Client: What catches my eye on this target is a phenylalanine on a helix, greasy and aromatic, at a site that also offers charged and polar side chains. The target is the large ribosomal subunit protein uL22, from Bacteria, and the binder is a nanobody. I number each chain sequentially from its first residue.
Target sequence: METVSKAIIKYVRISPRKARLVADMVRGMEVFTAVQILRNTNKKGARIVEKAILSAAANARNKESNLDVDNLIISKIFVDVGPTKVWKRFRAGTMGRVFRFRRHHAHLSVFLSKT
Starting binder sequence: QVQLQESGGGSVQAGGSLRLSCVASGSVSSIRTMDWYRQAPGKQRELVAGIDRNGITMYGDFVKGRFTISRDNAKNTVYLQMDSLKPEDTAVYYCAAGVKKALFEFETYWGHGTQVTVSS

Backbone model:
């Protein structure tokens, strides 16, 4: 397969596990099929993965203006774990308490290829 | 416009089999994908299986291995062979067709649904 374009969306506010479930669903599909399925999918990551695919398709169109990007294949899609940030927070009347919460960030990478 | 008509639903005991059919009519040459979804009472609609114009199939995680999607292009018909049915498979099954309108614009056409009931 000949890679045409890619898109990387960094610091997506979704757990990497949830993002991978959606990414796995669309791996190997045509762009058209993936976008159609994702728009009919009620999973939290569906909009995020769809956006990444459309961004990669737009990048492909910018490189080759005559390319029918709906026919490209999602040849590679993966999720990296982003930095886990720990936030400290204090409230009035609770002197000395430290509230922590963790936010998981994912980096989603999508590659489109010609067959 | 595309019209879809499902058939083959019904009642069956657990462990049984059913074969669903979906016939497309109208502007059928514009169809890029055909899919099966299901919705049980009180649950969200979920993908069961799909097949694209190149014959590439996909399946929902839950139904992997028990169901098989296939297509007869001459008849504009997609089939869902459902084997080893479980009570959890009880739902209304919907056929869907994806049609490209323009770059990144598409429409999904839905059938009326066919009831599948699996008793213990």
């Amino acid at each position: 397969m000949e890679t045409v374009s890619k898109a990387i969306i960094k610091y997506v506010r979704i757990s990497p596990r949830k993002a991978r479930l959606v990414a796995d669903m669309v791996r190997g599909m045509e762009v058209f099929t993936a976008v159609q399925i994702l728009r009919n999918t009620n999973k939290k990551g569906a909009r995020i993965v769809e956006k990444a695919i459309l961004s990669a398709a737009a990048n492909a169109r910018n490189k080759e203006s005559n390319l029918d990007v709906d026919n490209l294949i999602i040849s590679k899609i993966f999720v990296d774990v982003g930095p886990t940030k720990v936030w400290k927070r204090f409230r009035a009347g609770t002197m000395g308490r430290v509230f922590r919460f963790r936010r998981h960030h994912a980096h989603l990478s999508v590659f489109l290829s010609k067959t | 416009q595309v019209q879809l008509q499902e058939s083959g639903g019904g009642s069956v005991q657990a462990g049984g089999s059913l074969r669903l059919s979906c016939v497309a009519s109208g502007s059928v040459s514009s169809i890029r994908t055909m899919d099966w979804y299901r919705q049980a009472p009180g649950k969200q609609r979920e993908l069961v299986a799909g097949i694209d114009r190149n014959g590439i199939t996909m399946y929902g995680d839950f139904v992997k291995g028990r169901f098989t999607i296939s297509r007869d292009n001459a008849k504009n018909t997609v089939y869902l062979q459902m084997d080893s049915l479980k009570p959890e498979d009880t739902a209304v099954y919907y056929c869907a067709a994806g049609v490209k309108k323009a770059l990144f614009e598409f429409e999904t056409y839905w059938g009326h649904g066919t009831q599948v009931t699996v008793s213990s």

Consultant: That phenylalanine is the target's Phe32. In the starting model, the binder's Arg32, Lys100 and Phe106 all touch it. Around it lie acidic residues (Glu30, Asp68, Asp70), polar ones (Gln36, Asn40, Asn71) and a greasy patch formed by Leu54, Ala57 and Val69. Everything we discuss, structures and binding effects alike, comes from calculation; no experiment stands behind it.

Client: The first step is in CDR3, where the binder's Phe106 touches the target's Phe32, Val35 and Arg39. Should I expect Phe106Ile to leave binding intact, or change it?

Consultant: Change it, for the better, by prediction. Ile106 keeps Phe32 and Val35 and trades Arg39 for Gln36. Perhaps a smaller, branched aliphatic side chain simply suits this spot better than a broad ring. The swap joins the running best.

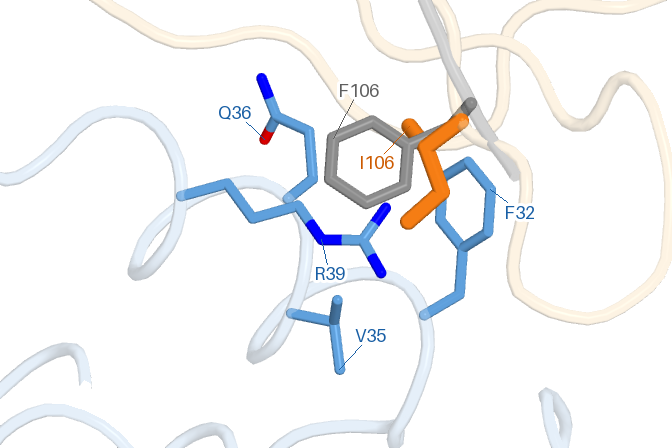
Phe106Ile, with the old side chain in gray, the new one in orange and the target's Phe32, Val35, Gln36 and Arg39 in blue. Throughout, dashed lines are the polar contacts of just the one model drawn; some don't hold up in repeat predictions, and the text doesn't count them.

Client: Ile106 is now in the running best. The next step keeps the side chain greasy and the same size but moves the branch point. What is the net effect on binding of Ile106Leu?

Consultant: A large net loss, as modelled. Yet Leu106 touches the same three residues, Phe32, Val35 and Gln36, so the contacts don't explain the drop. Since size and greasiness match, I'd infer that side-chain shape matters here. Ile106 stays.

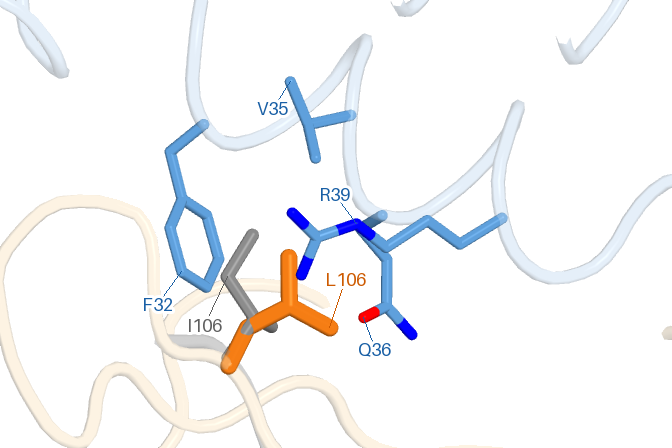
Ile106Leu beside the target's Phe32, Val35, Gln36 and Arg39.

Client: Also in CDR3, Gly98 has no side chain and only slight contact with the target's Phe32 and Gln36. Is Gly98Arg likely to make the binder stickier?

Consultant: No, it is predicted to be far less sticky. Arg98 does lie against Gln36, and elsewhere the binder's Asp61 gains a salt bridge with the target's Lys43. But Asp35 loses its hydrogen bond to Gln36, and Gln44 and Leu47 lose their contacts with Asn42 and Ile37. A long, charged side chain probably costs its neighbors more than it earns. Gly98 remains.

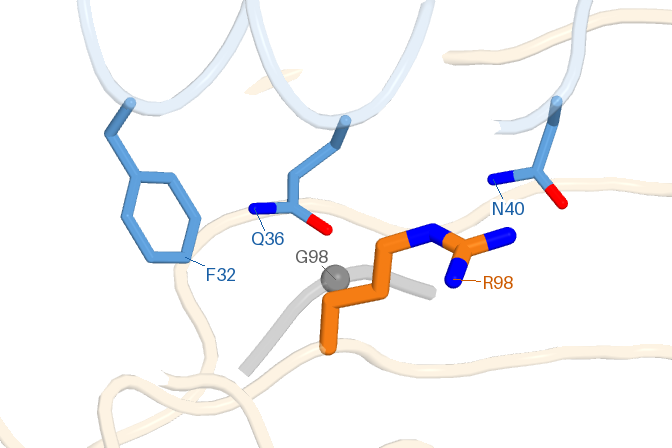
Gly98Arg beside the target's Phe32, Gln36 and Asn40.

Client: Next door, Val99 has only a marginal contact with Phe32. Should I expect Val99Asp to leave binding intact, or change it?

Consultant: Change it, for the worse, according to the model. Asp99 has the same marginal contact, so nothing at the interface accounts for the loss. Putting a charge where a greasy side chain sat may be the problem, but that is a guess. The running best keeps Val99.

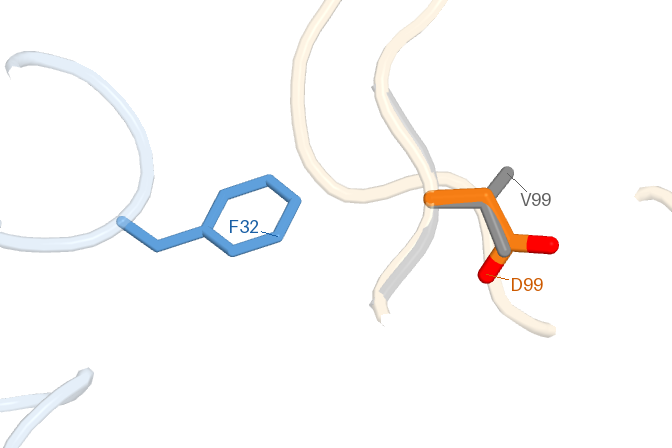
Val99Asp beside the target's Phe32.

Client: Over in CDR2, Met58 lies against the target's Met29 and Ile37. What does Met58Leu do to binding, on balance?

Consultant: No net effect is predicted. Leu58 keeps both contacts and adds Met25, while the binder's Asp35 and Ile56 pick up contacts with Ile37 and Met29. One greasy side chain replaces another of similar size, which probably explains the tie. Met58 stays in place.

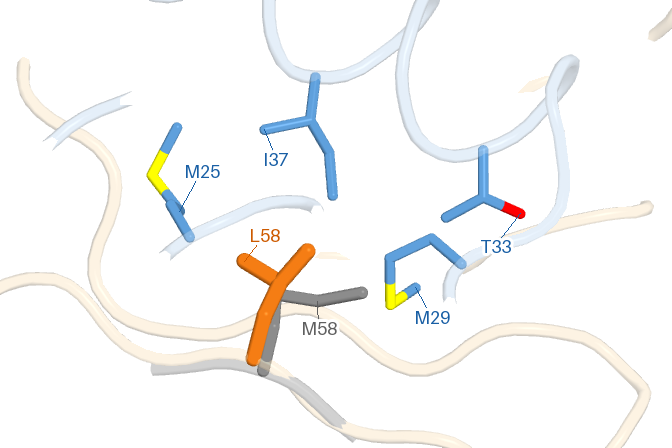
Met58Leu beside the target's Met25, Met29, Thr33 and Ile37.

Client: Back to Val99, this time with a large aromatic. Is Val99Phe likely to make the binder stickier?

Consultant: No, likely less sticky, by prediction. Phe99 still has only slight contact with Phe32, so the added bulk finds no new partner on the target. Both the charged and the bulky replacement fall short, which hints that a modest greasy residue suits this position, though the contacts can't say why. Val99 is kept.

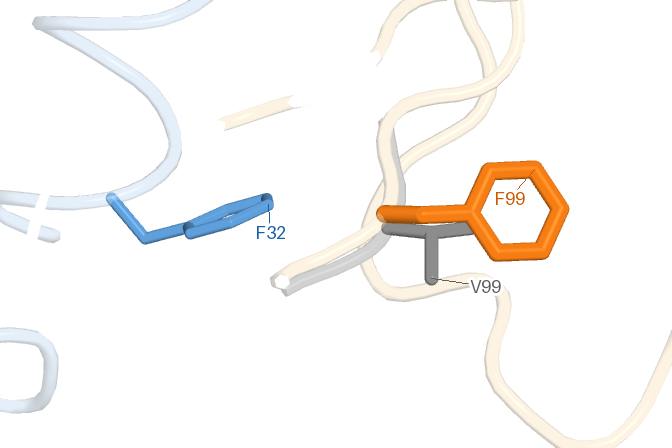
Val99Phe beside the target's Phe32.

Client: In CDR1, the binder's Arg32 makes a salt bridge with the target's Glu30, a hydrogen bond to Asn71 and contact with Phe32. Would Arg32Tyr leave binding intact, or change it?

Consultant: Change it, for the worse, in the computed ranking. Tyr32 still lies against Phe32 but loses both the salt bridge and the hydrogen bond. An aromatic ring can't replace a positive charge beside an acid, which is the likely reason. Arg32 holds its place.

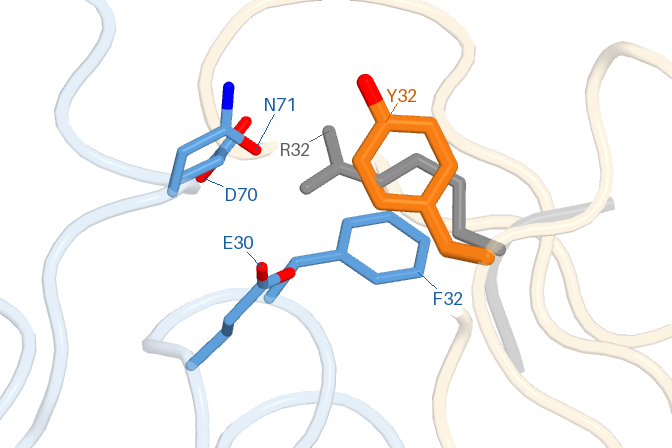
Arg32Tyr beside the target's Glu30, Phe32, Asp70 and Asn71.

Client: Still in CDR1, Asp35 makes a hydrogen bond to Gln36. What is the net effect when the running best takes on Asp35Trp?

Consultant: A net loss in predicted binding, despite more contact. Trp35 keeps a hydrogen bond to Gln36 and adds the target's Thr33 and Ile37. Elsewhere, Leu103 gains Val69, Thr108 exchanges its hydrogen bond to Asn40 for one to Gln36, and Trp110 loses Asn40. The bulk may disturb its surroundings, but the contacts don't settle it. Asp35 stays.

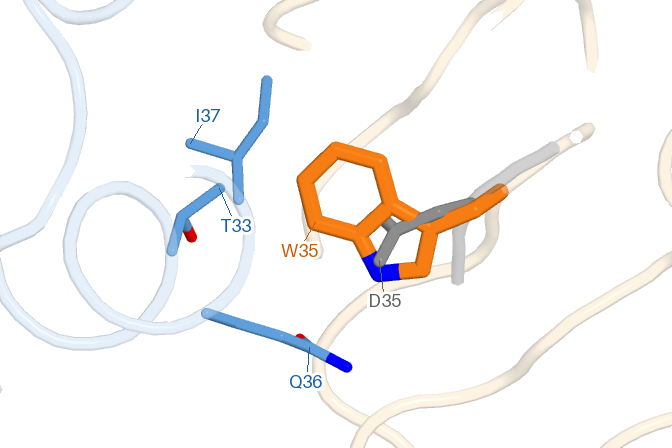
Asp35Trp beside the target's Thr33, Gln36 and Ile37.

Client: Then Arg32 again, with a small polar side chain. Is Arg32Asn likely to make the binder stickier?

Consultant: No, the model expects it to be less sticky. Asn32 touches Phe32 but, like tyrosine, loses the salt bridge with Glu30 and the hydrogen bond to Asn71. Being polar is apparently not enough without the charge and the reach. The running best doesn't change.

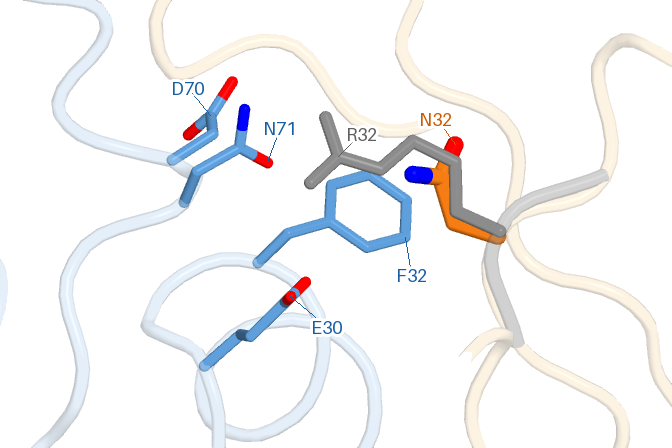
Arg32Asn beside the target's Glu30, Phe32, Asp70 and Asn71.

Client: In CDR2, the binder's Asp52 touches the target's Thr33 but sits near Glu30, acid facing acid. Should I expect Asp52Glu, one carbon longer, to change binding?

Consultant: Yes, for the worse, by prediction. Glu52 gains contact with Met29 and hydrogen bonds to Thr33 and to the backbone of Glu30. Still, it remains a negative charge beside Glu30, and that unrelieved repulsion may outweigh the gains. Asp52 is retained.

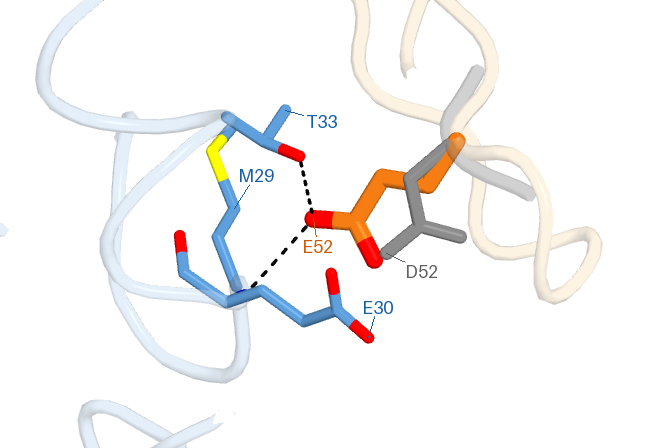
Asp52Glu beside the target's Met29, Glu30 and Thr33.

Client: Position 98 returns, with an uncharged aromatic in place of glycine. What is the net effect of Gly98Phe?

Consultant: A net gain in predicted binding. Phe98 lies firmly against Phe32 and Gln36, where glycine had little to offer. Asp61 gains a salt bridge with Lys43, and Leu103 gains Val69. On the other side of the ledger, the binder's Thr33 loses Phe32, while Thr108 and Trp110 lose Asn40. Aromatic against aromatic is the plausible driver. Phe98 joins Ile106 in the running best.

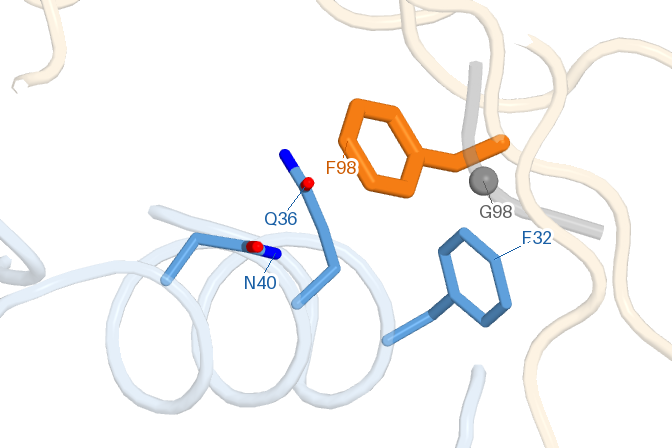
Gly98Phe beside the target's Phe32, Gln36 and Asn40.

Client: Does the new side chain need to be greasy? Is Phe98Asn likely to make the binder stickier?

Consultant: No, far less sticky, as computed. Asn98 is still listed against Phe32 and Gln36, and the binder's Thr33 regains Phe32, while Gln44 loses Asn42. A small polar side chain probably gives Phe32 a poorer partner than an aromatic ring does. Phe98 stays.

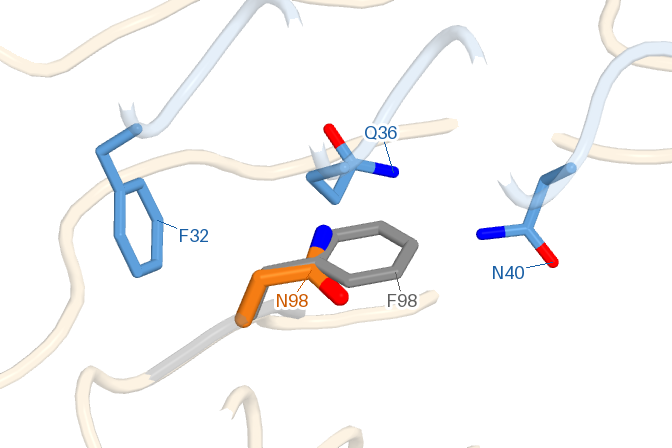
Phe98Asn beside the target's Phe32, Gln36 and Asn40.

Client: In CDR2, Asn54 makes a hydrogen bond to Glu30. Will Asn54Val leave binding intact, or change it?

Consultant: Leave it about intact, the prediction says. Val54 has no lasting contact with the target, and the binder's Arg53 loses its salt bridge with Glu30, Asp61 its bridge with Lys43, and Leu103 its contact with Val69. Only Thr33 gains, against Phe32. The hydrogen bond seems to contribute little overall. Asn54 is carried on.

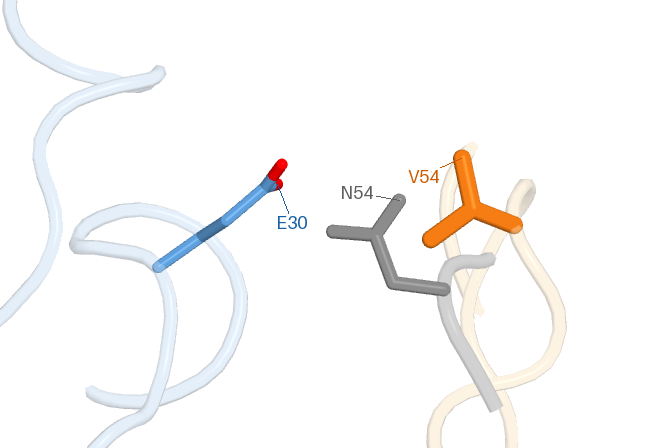
Asn54Val beside the target's Glu30.

Client: Its neighbor Arg53 makes a salt bridge with Glu30 and a hydrogen bond to Asn71. What does Arg53Tyr do, on balance?

Consultant: Nothing much is expected on balance. Tyr53 has just a faint contact with Glu30 and Asn71, and Asn54 loses its hydrogen bond to Glu30. Asp61 and Leu103 also lose their contacts with Lys43 and Val69, while Thr33 gains Phe32. Arg32 still pairs with Glu30, which may be why the loss is tolerated. Arg53 stays.

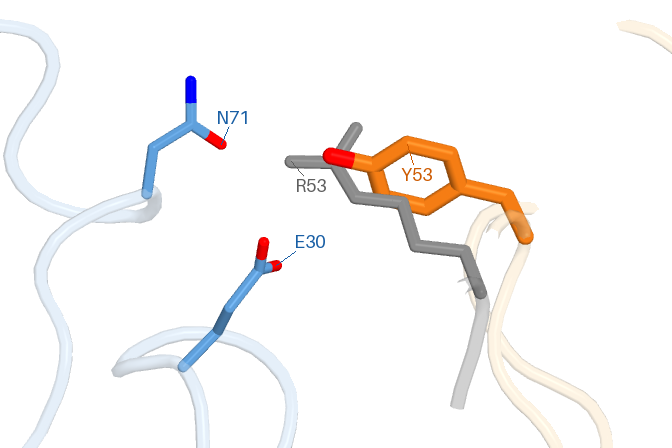
Arg53Tyr beside the target's Glu30 and Asn71.

Client: Now Met58 again, which leucine replaced without effect. Is Met58Tyr likely to make the binder stickier?

Consultant: Yes, likely stickier, by prediction. Tyr58 keeps Met29 and Ile37, then adds the target's Thr33 and a hydrogen bond to Gln36. The binder's Thr33 also gains Phe32, though Arg45 loses a backbone hydrogen bond to Asn42 and Asp61 its bridge with Lys43. A side chain both aromatic and polar appears to suit this mixed surface. Tyr58 enters the running best.

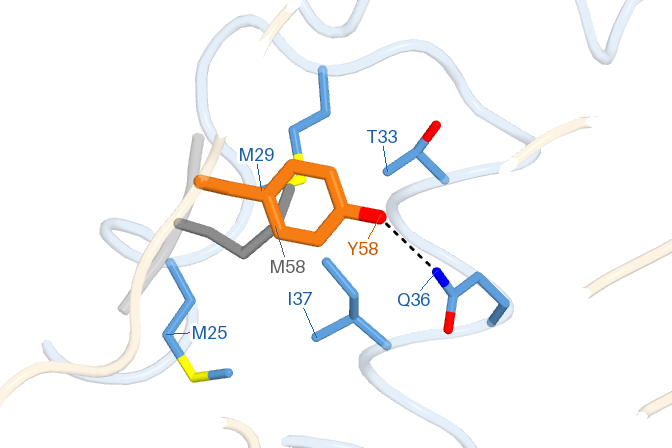
Met58Tyr beside the target's Met25, Met29, Thr33, Gln36 and Ile37.

Client: In CDR3, Phe104 lies against the greasy patch of Leu54, Ala57 and Val69, and its backbone hydrogen-bonds to Arg39. Should I expect Phe104Tyr to change binding?

Consultant: No, it should stay about level in the model. Tyr104 keeps every one of those contacts; only Leu103 loses Val69. The ring is preserved and the added hydroxyl gains no listed partner, which fits a tie. Phe104 remains.

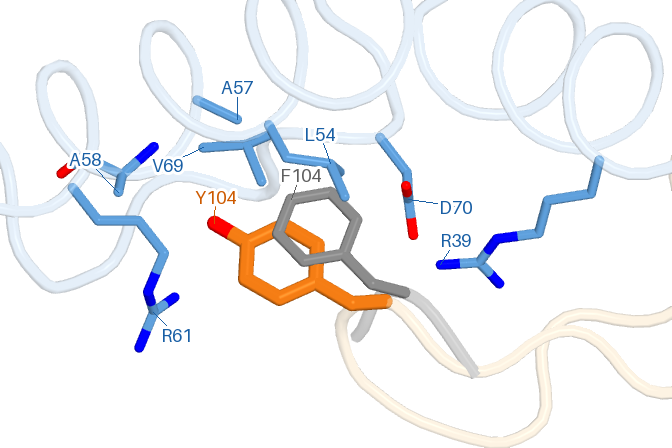
Phe104Tyr beside the target's Arg39, Leu54, Ala57, Ala58, Arg61, Val69 and Asp70.

Client: Arg32 once more, this time keeping the positive charge. What is the net effect of Arg32Lys?

Consultant: No clear net effect is predicted. Lys32 keeps Phe32 and the hydrogen bond to Asn71 but loses the salt bridge with Glu30. Arg53 and Asn54 let go of Glu30 too, and Leu103 of Val69. Retaining the charge and the Asn71 bond may be what spares it the losses seen with tyrosine and asparagine, although those were tried on an earlier running best. Arg32 stays.

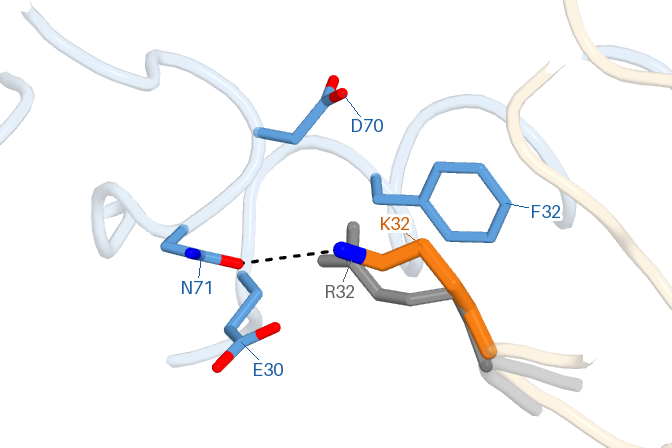
Arg32Lys beside the target's Glu30, Phe32, Asp70 and Asn71.

Client: Leu103, in CDR3, touches the target's Arg61 and Val69. Is Leu103Tyr likely to make the binder stickier?

Consultant: No, likely unchanged, by prediction. Tyr103 keeps both contacts, adds Asp68 and makes a hydrogen bond to the backbone of Leu67. Those extras bring no computed benefit, and the contacts don't show why. Leu103 is kept.

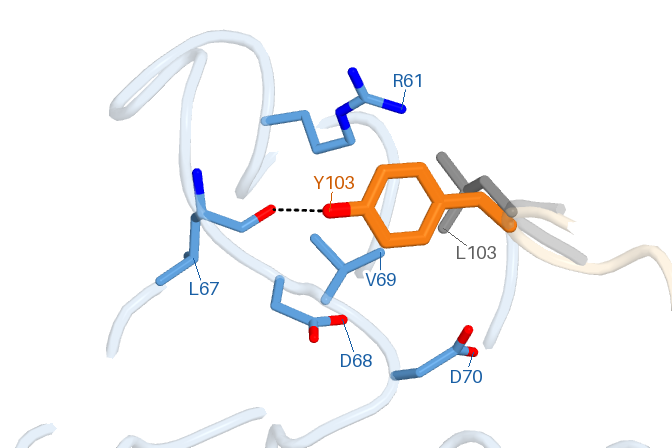
Leu103Tyr beside the target's Arg61, Leu67, Asp68, Val69 and Asp70.

Client: And Arg53 again, now with a short, rigid, uncharged residue. Does Arg53Pro leave binding intact, or change it?

Consultant: Leave it about intact, as modelled. Pro53 has no steady contact with the target, so the salt bridge and the hydrogen bond both go, and Leu103 loses Val69. As with tyrosine, the position seems to tolerate losing its charge, perhaps because Arg32 still covers Glu30. Arg53 stays.

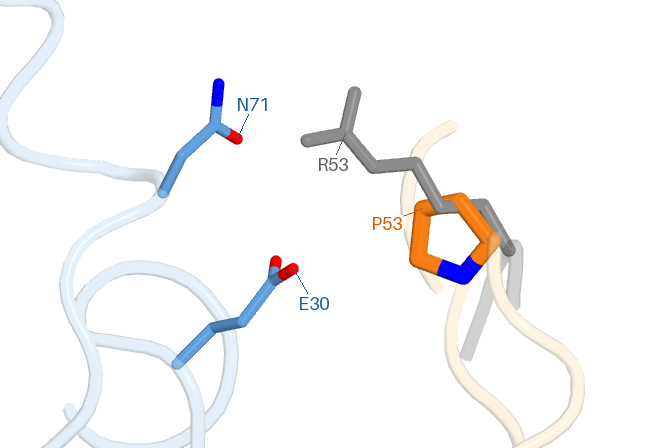
Arg53Pro beside the target's Glu30 and Asn71.

Client: So which design stands at the end?

Consultant: The one carrying Met58Tyr/Gly98Phe/Phe106Ile, predicted to bind far better than the start, with a confidently modelled interface.
Final binder sequence: QVQLQESGGGSVQAGGSLRLSCVASGSVSSIRTMDWYRQAPGKQRELVAGIDRNGITYYGDFVKGRFTISRDNAKNTVYLQMDSLKPEDTAVYYCAAFVKKALFEIETYWGHGTQVTVSS

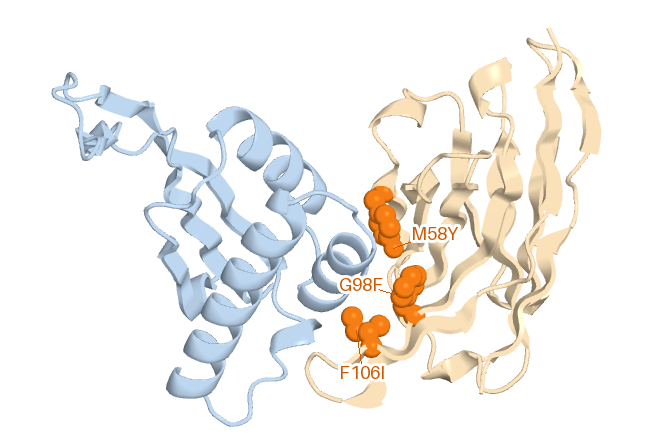
The whole final complex, with the target in pale blue, the binder in pale orange and the changed side chains as orange spheres.

Client: What, then, does this target want from a binder?

Consultant: The predictions favor an aromatic at 98 against Phe32 and Gln36; arginine and asparagine both fare far worse than what they replace. At 106 they favor isoleucine over phenylalanine and, by a wide margin, over leucine, so shape deserves as much care as greasiness. At 58, tyrosine does best, serving Met29, Thr33 and Ile37 while bonding to Gln36; methionine and leucine are level behind it.

At 32, keep a positive charge near Glu30 and Asn71: lysine roughly matches arginine, while tyrosine and asparagine lose ground. At 104, an aromatic ring fills the greasy patch, with or without a hydroxyl. Keep Asp35 and Asp52, since the one replacement tried at each does worse, and keep Val99, where both do.

Positions 53, 54 and 103 look more forgiving, so they are places to adjust other properties. Avoid charge at 98 and 99, and don't count contacts as proof: Asp35Trp and Asp52Glu gain several and still fall back. Whether any of these designs truly binds remains unknown.